Interviewer: What surface of the target does this binder cover?

Designer: A mostly helical patch on a repressor protein from an unclassified Psychromonas, along with the loop leading into it. Leucines, alanines and a phenylalanine lie there among glutamines and glutamates. The binder is a nanobody.

Interviewer: The target sequence is: MLSIQIFEPSMCCSSGICGADIDPLLLAFSADVKWLSTQNITLERFNLAQQALDFAQTSNVSSFLEKHGVEGLPVLLVNTEIVLKGRYPTRQELASWCALTCSSSEVISPVKSSCCGA

The starting nanobody is: DVQLVESGGGLVQPGGSLRLSCAASESIFSGNVMAWYRQGPGEQRELVAVIPVGGRAQYADSVKGRFTISRDNAKNMVYLLMSNLRPEDTAVYYCNRFFGRPWGQGTQVTVSS

Predicted complex (target, then binder):
Amino acid sequence: MLSIQIFEPSMCCSSGICGADIDPLLLAFSADVKWLSTQNITLERFNLAQQALDFAQTSNVSSFLEKHGVEGLPVLLVNTEIVLKGRYPTRQELASWCALTCSSSEVISPVKSSCCGA
Amino acid sequence: DVQLVESGGGLVQPGGSLRLSCAASESIFSGNVMAWYRQGPGEQRELVAVIPVGGRAQYADSVKGRFTISRDNAKNMVYLLMSNLRPEDTAVYYCNRFFGRPWGQGTQVTVSS
């Protein structure tokens, strides 16, 4: 029943990998998406180069883009509601939206550092 | 400073064809997903077709198979070839980068029996 989706700006290539200048935040986010997959949670990713029509067909995203333009991307939706605009989420934010148990960051923080995970 | 000039609209019978053209400034066109939109009488502007730089053209269901979007990157031009036109295609057609502003004047397409 959980729906989590992110609508991302256009990358300089269709694979999402651009020449020599790969954004470290995108690499971290891609690792977080893989981590969600190990928790049996699929985050759907949409990008302008391959899925532009989905941006126009998702009413909350379309309304946001009419007001803010593509410069306001990325936007992240949980259960069809925009919960994040203009930046990528942290692993902790993802865990919170997915109702995953986070390890309290006491003195013995989990090694997955970027996540309060299960 | 930015300029979007749509042209090629007109009056056409059902089943007919038109080719719309859009001249865009370099700042609007270069590197951007380009799109055609339309706005019918009393309706909201709606997306018709998009053409990404490195992706595939995509179309609204209502025009798929009848409309073809293309781009000429050397001339900063976008085109919309419309075939098998129907009365419900009657609208002002606008070109822009995807979800871009400001809008041009548009070009009127009227499909009338």
């Amino acid at each position: 029943m959980l729906s989590i989706q992110i609508f991302e700006p256009s990358m300089c290539c269709s694979s999402g990998i651009c020449g020599a200048d790969i954004d470290p935040l995108l690499l971290a986010f891609s690792a977080d998406v893989k981590w969600l997959s190990t928790q049996n949670i699929t985050l759907e990713r949409f990008n302008l180069a391959q899925q532009a029509l989905d941006f126009a067909q998702t009413s909350n995203v379309s309304s946001f883009l009419e007001k803010h333009g593509v410069e306001g991307l990325p936007v992240l939706l949980v259960n069809t509601e925009i919960v994040l605009k203009g930046r990528y989420p942290t692993r902790q934010e993802l865990a919170s939206w997915c109702a995953l148990t986070c390890s309290s960051s006491e003195v013995i923080s989990p090694v997955k550092s970027s996540c309060c995970g299960a | 400073d930015v300029q979007l000039v749509e042209s090629g609209g007109g009056l056409v019978q059902p089943g007919g064809s038109l080719r719309l053209s859009c001249a865009a400034s370099e700042s609007i066109f270069s590197g951007n997903v380009m799109a055609w939109y339309r706005q019918g009488p009393g309706e909201q502007r709606e997306l018709v077709a998009v053409i990404p730089v490195g992706g595939r053209a995509q179309y609204a269901d209502s025009v798929k198979g009848r409309f073809t979007i293309s781009r000429d990157n050397a001339k900063n031009m976008v085109y919309l070839l419309m075939s098998n036109l129907r009365p419900e295609d009657t609208a002002v057609y606008y070109c822009n980068r995807f979800f871009g502003r400001p809008w041009g004047q548009g070009t009127q397409v009227t499909v009338s029996s």

Both are numbered sequentially, without an antibody numbering scheme. How do they meet?

Designer: All structures and binding effects here are predictions, and they may be mistaken. In the binder's CDR2, Val50 rests on target Ala52 and Pro52 on target Ala49, while Gln58 lies along target Gln51, Ala52 and Leu53, hydrogen bonding to the backbone of the latter two. In CDR3, Arg97 forms a salt bridge with target Glu71, Phe98 covers target Leu48, Ala52, Phe55 and Ala56, and Phe99 meets target Ser62, Leu65 and Glu66.

Interviewer: Each candidate is compared with the working design, the best so far. What does V33I+F99L do?

Designer: It is predicted to be deleterious. Binder Val33, in CDR1, only grazes target Leu48, whereas Phe99 has a broad contact that leucine may be too small to fill. The candidate has no reliable placement on the target, so that remains an inference.

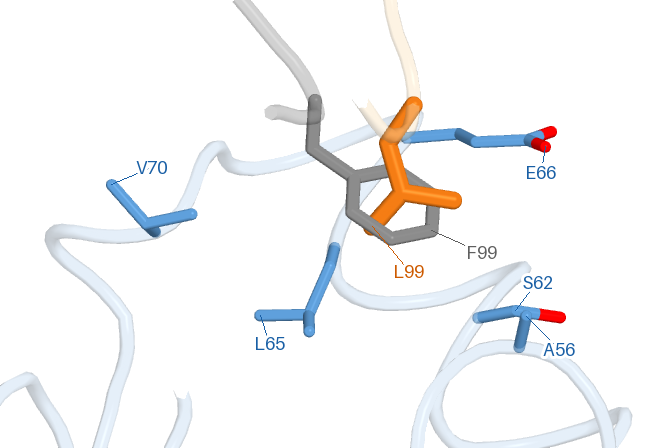
F99L near target Ser62, Leu65 and Glu66, with the old side chain gray, the new one orange and target residues blue. Dashes in these pictures mark polar contacts in a single prediction; the description keeps to bonds found in a majority of the models.

Interviewer: And R56N+R101G?

Designer: The predicted effect is negative. Binder Arg56 brushes target Ala49, and Arg101 brushes target Glu66 and Lys67. Losing a positive charge near Glu66 could matter, but the new binding arrangement is too uncertain to tell.

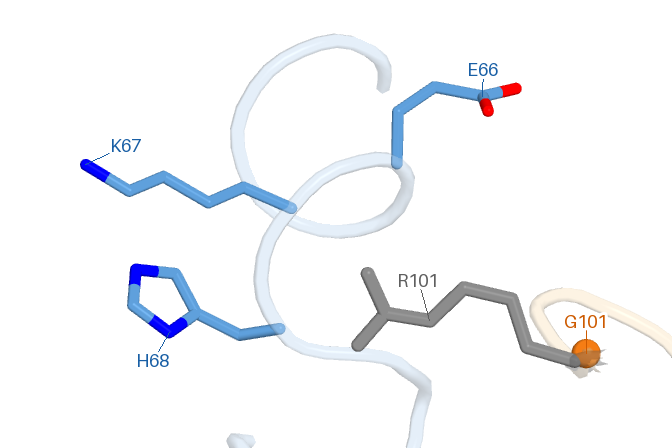
R101G, laid onto the working design's pose, near target Glu66, Lys67 and His68.

Interviewer: What about G31Y+G54D?

Designer: That is predicted to be neutral. Neither binder position, in CDR1 and CDR2 respectively, holds a steady contact before or after, which probably explains why larger side chains make little difference. The working design stays as it is.

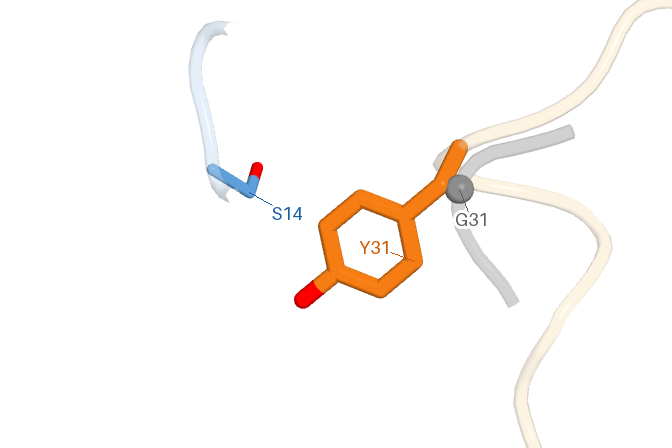
G31Y with target Ser14.

Interviewer: How does R97K+F99L fare?

Designer: It comes out as deleterious in the prediction, with no dependable pose. Lysine keeps the charge of binder Arg97, but is shorter and may not reach target Glu71. The ring at binder position 99 goes too, so either loss could be responsible.

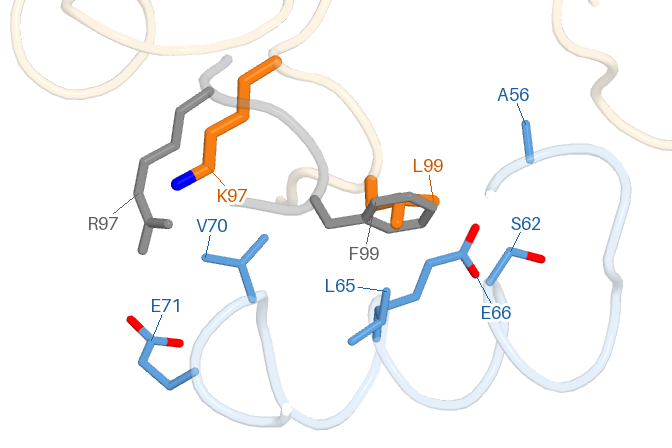
R97K+F99L with target Ser62, Leu65, Glu66 and Glu71.

Interviewer: Suppose the pair is F99L+R101V.

Designer: The predicted effect is negative again. Both binder residues originally lie by target Glu66, and the model cannot settle where their replacements go. F99L recurring in poorer candidates casts suspicion on it, though it never appears alone.

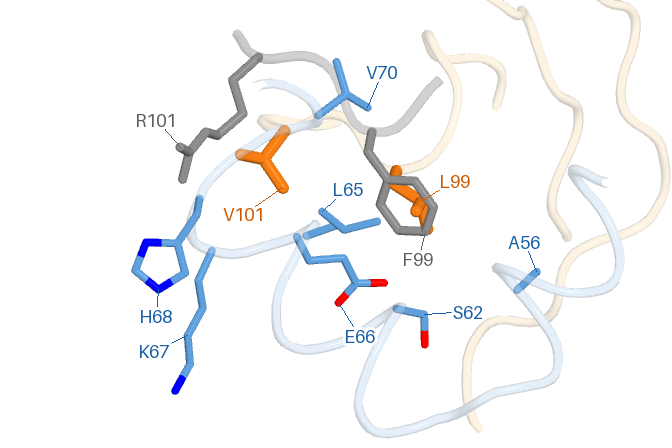
F99L+R101V with target Ser62, Leu65, Glu66 and Lys67.

Interviewer: What happens with Q58V+R101S?

Designer: This is predicted to be strongly deleterious. Valine's side chain cannot make the hydrogen bonds that binder Gln58 makes to the backbone of target Ala52 and Leu53, and serine removes the charge near target Glu66. No trustworthy pose emerges to separate those effects.

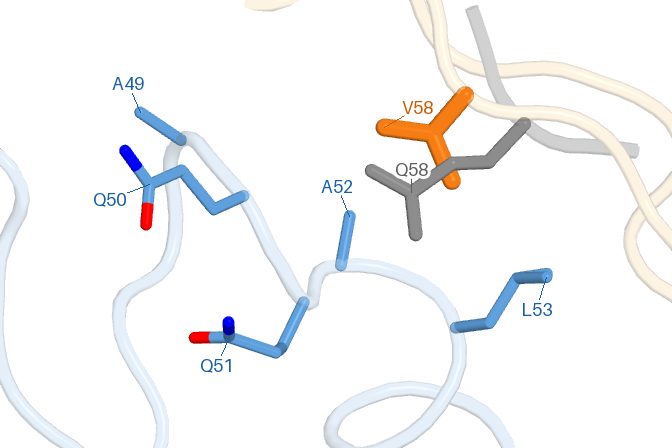
Q58V with target Gln51, Ala52 and Leu53.

Interviewer: And G55H+Q58S?

Designer: Its predicted effect is negative, and its placement is unresolved. Serine is polar but probably too short to stand in for binder Gln58. Histidine also adds bulk where binder Gly55 just skims target Ala49.

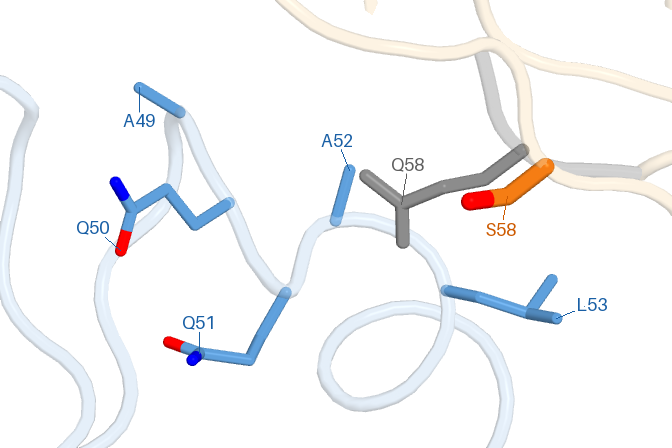
Q58S with target Gln51, Ala52 and Leu53.

Interviewer: What does R56K+R101K give?

Designer: It is predicted to be beneficial. Binder Lys56 grazes target Ala49 much as arginine does, but Lys101 turns a glancing contact into a hydrogen bond with the backbone of target Glu66. That bond is a plausible source of the gain, although the changes come together. Both enter the working design.

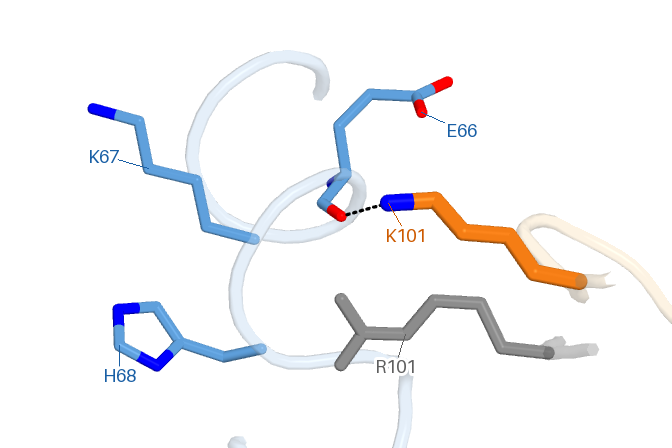
R101K with target Leu65's neighbors Glu66, Lys67 and His68.

Interviewer: From there, what about V33L+Q58E?

Designer: The predicted effect is positive, and both are carried forward. Binder Val33 by now rests on target Leu48, and leucine keeps that hydrophobic contact. Glu58 has glutamine's length and retains the backbone bonds to target Ala52 and Leu53, presumably by accepting hydrogen bonds from their NH groups. However, the working design's bond to target Gln50 goes, as does binder Leu47's contact with target Leu53, so the contacts alone don't explain the gain.

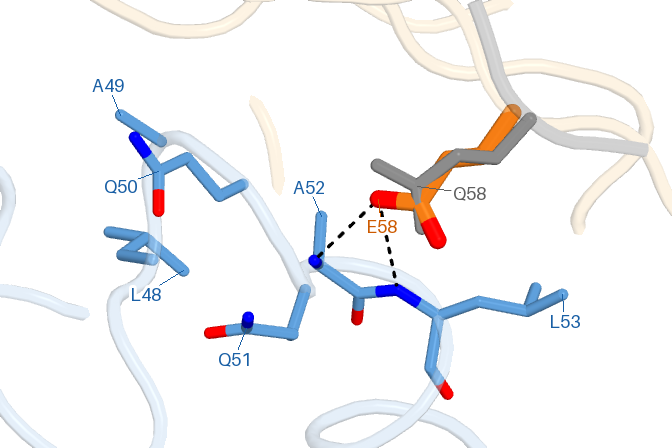
Q58E with target Gln50, Gln51, Ala52 and Leu53.

Interviewer: How about L33R+K101V?

Designer: A large negative effect is predicted, with no convincing pose. Arginine brings a charge to the binder position facing hydrophobic target Leu48, and valine cannot replace Lys101's side-chain bond to target Glu66. Either could be costly.

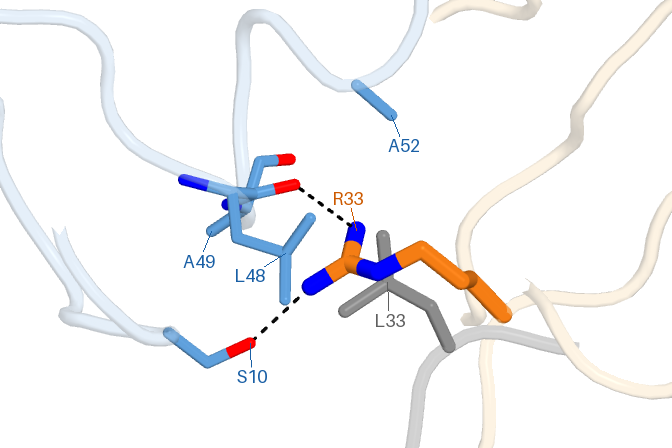
L33R with target Ser10, Leu48, Ala49 and Ala52.

Interviewer: What do you make of V53R+Y59R?

Designer: It is predicted to be deleterious. Binder position 53 loses its faint touch on target Cys13, while position 59 still only grazes target Leu53. Binder Pro52 also comes off target Ala49, so the arginines may disturb CDR2 without adding a useful contact.

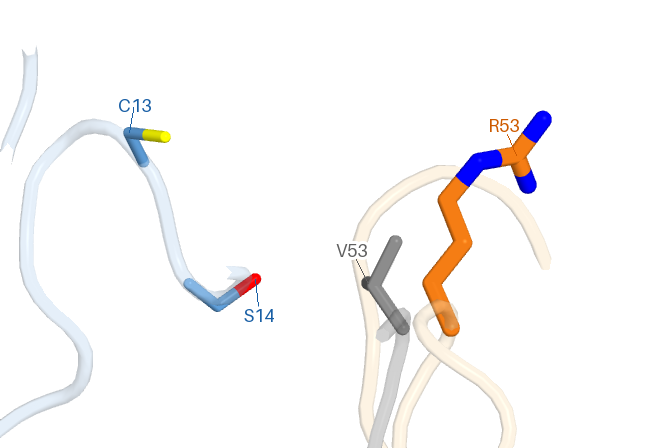
V53R with target Cys13 and Ser14.

Interviewer: And P52T+E58L?

Designer: The predicted effect is strongly negative. Binder Thr52 still meets target Ala49. Leu58 stays against target Ala52 and Leu53, but loses Gln51 and the backbone hydrogen bonds. This suggests that hydrophobic contact is not enough at 58, although threonine may share the blame.

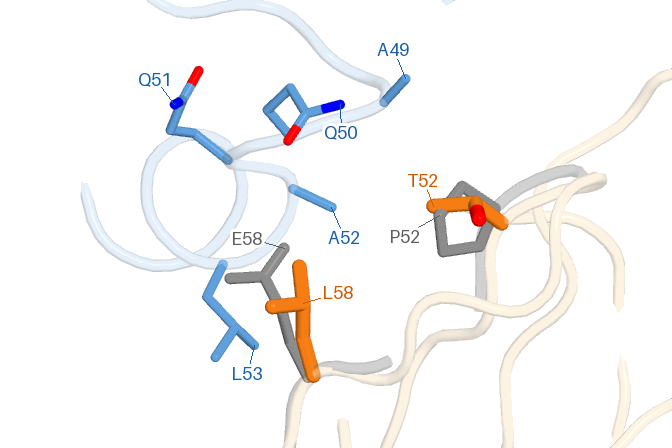
P52T+E58L with target Ala49, Gln51, Ala52 and Leu53.

Interviewer: Where does L33D+P52V land?

Designer: It is predicted to be highly deleterious, and its position on the target is unclear. Aspartate is a poor chemical match for target Leu48, which binder Leu33 covers. Valine replaces the proline over target Ala49 and may alter the loop's shape.

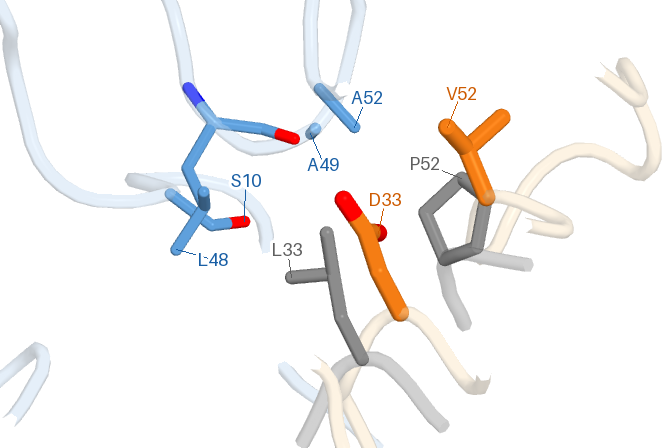
L33D+P52V with target Leu48, Ala49 and Ala52.

Interviewer: What is the outcome of L33M+R97K?

Designer: The predicted effect is negative. Binder Met33 keeps the contact with target Leu48, but Lys97 has no steady partner, and the salt bridge to target Glu71 is gone. Binder Leu47 regains target Leu53, while Pro52 loses target Ala49. The missing bridge is the likeliest cause, which would mean that charge alone is insufficient at 97.

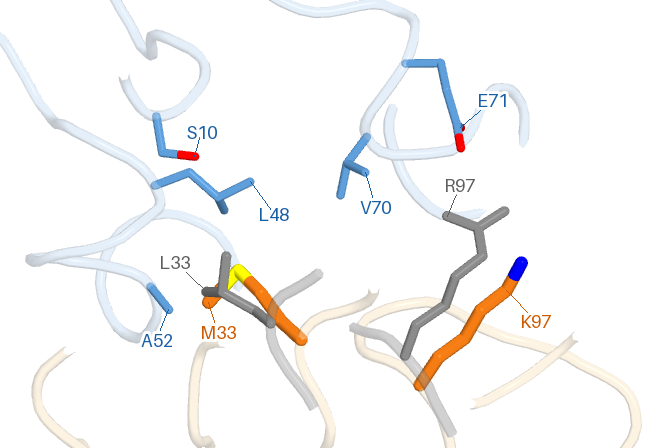
L33M+R97K with target Leu48 and Glu71.

Interviewer: And V50L+K101R?

Designer: That pair is predicted to be severely deleterious, leaving no credible pose. Binder Val50 sits against target Ala52, where leucine may be too large. Arginine may also forfeit Lys101's bond to target Glu66. Since the starting design accommodates Arg101, I suspect crowding at 50, but cannot isolate it.

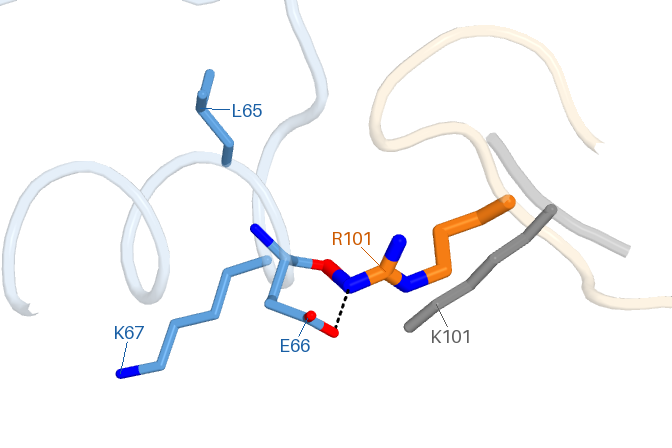
K101R with target Leu65, Glu66 and Lys67.

Interviewer: What about F98L+F99Y?

Designer: The prediction is a large negative effect. Binder Leu98 holds only target Leu48, giving up Ala52, Phe55 and Ala56. Tyr99 keeps target Ser62, Leu65 and Glu66, trading Ala56 for Phe55 and Val70. Target Ala49 also passes from binder Pro52 to Leu33. The shrunken coverage at 98 seems the main cost, though tyrosine's hydroxyl could contribute.

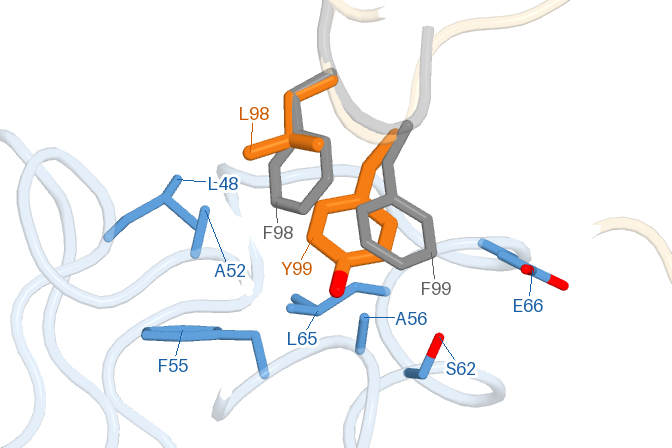
F98L+F99Y with target Leu48, Ala52, Phe55, Ala56, Ser62, Leu65 and Glu66.

Interviewer: How does L33K+F99G compare?

Designer: It is predicted to be strongly deleterious. Lysine puts a charge where the binder meets target Leu48, and glycine removes the ring spanning target Ala56, Ser62, Leu65 and Glu66. Both probably weaken hydrophobic contact, but the complex is too poorly defined to show it.

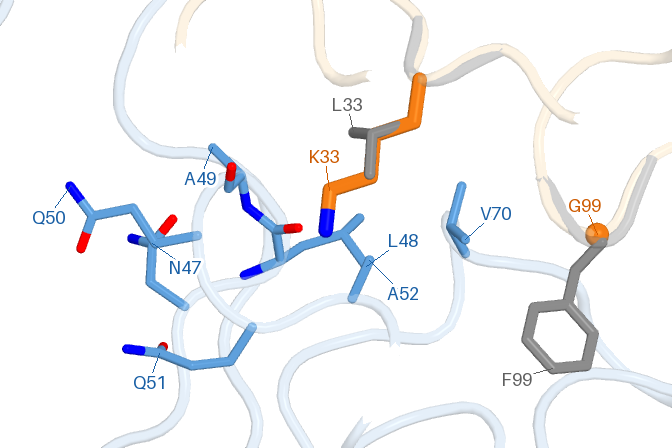
L33K+F99G, laid onto the working design's pose, with target Leu48, Ala49, Ala52 and Val70.

Interviewer: And P52S+V53Y?

Designer: This one is predicted to be beneficial. Binder Ser52 keeps the contact with target Ala49, while Tyr53 loses valine's light touch on target Cys13 and finds no steady partner. The new contacts appear elsewhere, with binder Lys56 on target Gln50 and Phe99 on target Val70. Replacing rigid proline may let the binder settle differently. Both changes join the working design.

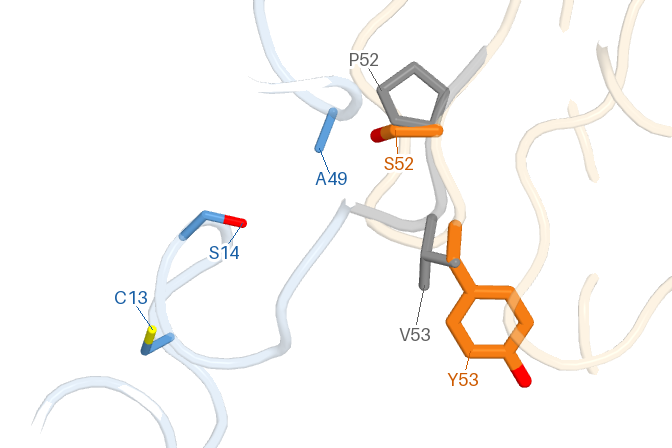
P52S+V53Y with target Cys13, Ser14 and Ala49.

Interviewer: What does S52I+K56M do?

Designer: Its predicted effect is strongly negative. Binder Ile52 only skims target Ala49, and Met56 loses target Gln50. Binder Glu58 no longer rests against target Ala52, and Phe99 leaves target Val70, though Phe98 picks up target Phe55. A bulky, branched residue at 52 may push the loop away, and methionine may suit the polar Gln50 less well than lysine.

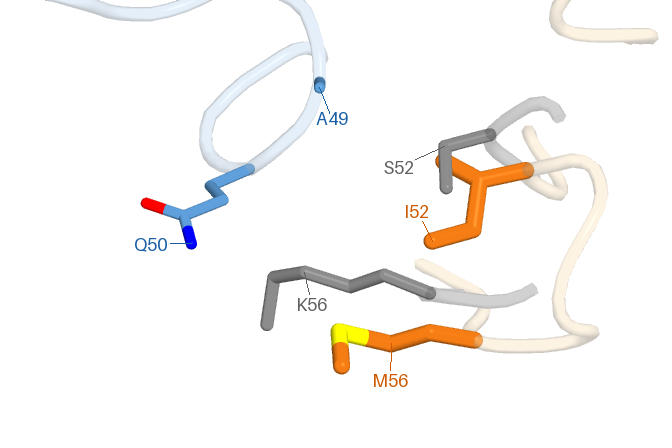
S52I+K56M with target Ala49 and Gln50.

Interviewer: Which design comes out best overall?

Designer: The one carrying V33L+P52S+V53Y+R56K+Q58E+R101K. It is predicted to be far better than the start, with moderate confidence in the modelled interface.

Its sequence is: DVQLVESGGGLVQPGGSLRLSCAASESIFSGNLMAWYRQGPGEQRELVAVISYGGKAEYADSVKGRFTISRDNAKNMVYLLMSNLRPEDTAVYYCNRFFGKPWGQGTQVTVSS

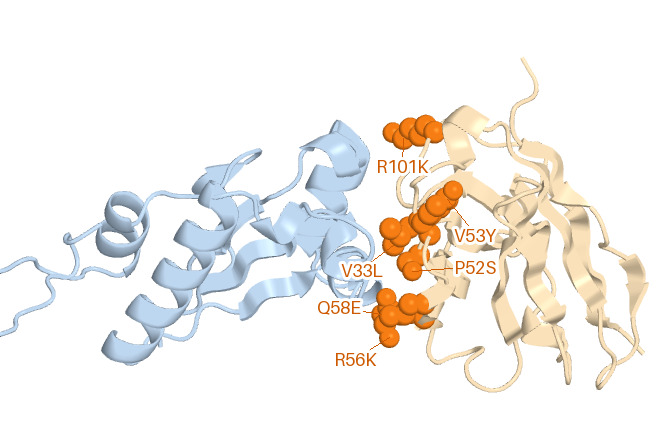
The whole final complex, with the target pale blue, the binder pale orange and side chains that differ from the start as orange spheres.

Interviewer: So what does this target want from a binder?

Designer: The predictions favor hydrophobic cover over its helical patch. Binder Phe98 covers target Leu48, Ala52 and Ala56, and Phe99 spans target Phe55, Ala56, Ser62, Leu65, Glu66 and Val70. Beside them, binder Leu33 meets target Leu48, and the compact Val50 meets target Ala52.

They also favor polar side chains of the appropriate reach: binder Glu58, or glutamine, for the backbone of target Ala52 and Leu53, Arg97 for target Glu71, and Lys101 for the backbone of target Glu66. A small Ser52 by target Ala49 and Lys56 by target Gln50 complete the site.

Because the changes come in pairs, advice on any single position is an inference. With that caution, the predictions argue against shrinking either phenylalanine, putting a charge at 33, enlarging 50, placing threonine, valine or isoleucine at 52, using a short or nonpolar side chain at 58, or swapping Arg97 for lysine.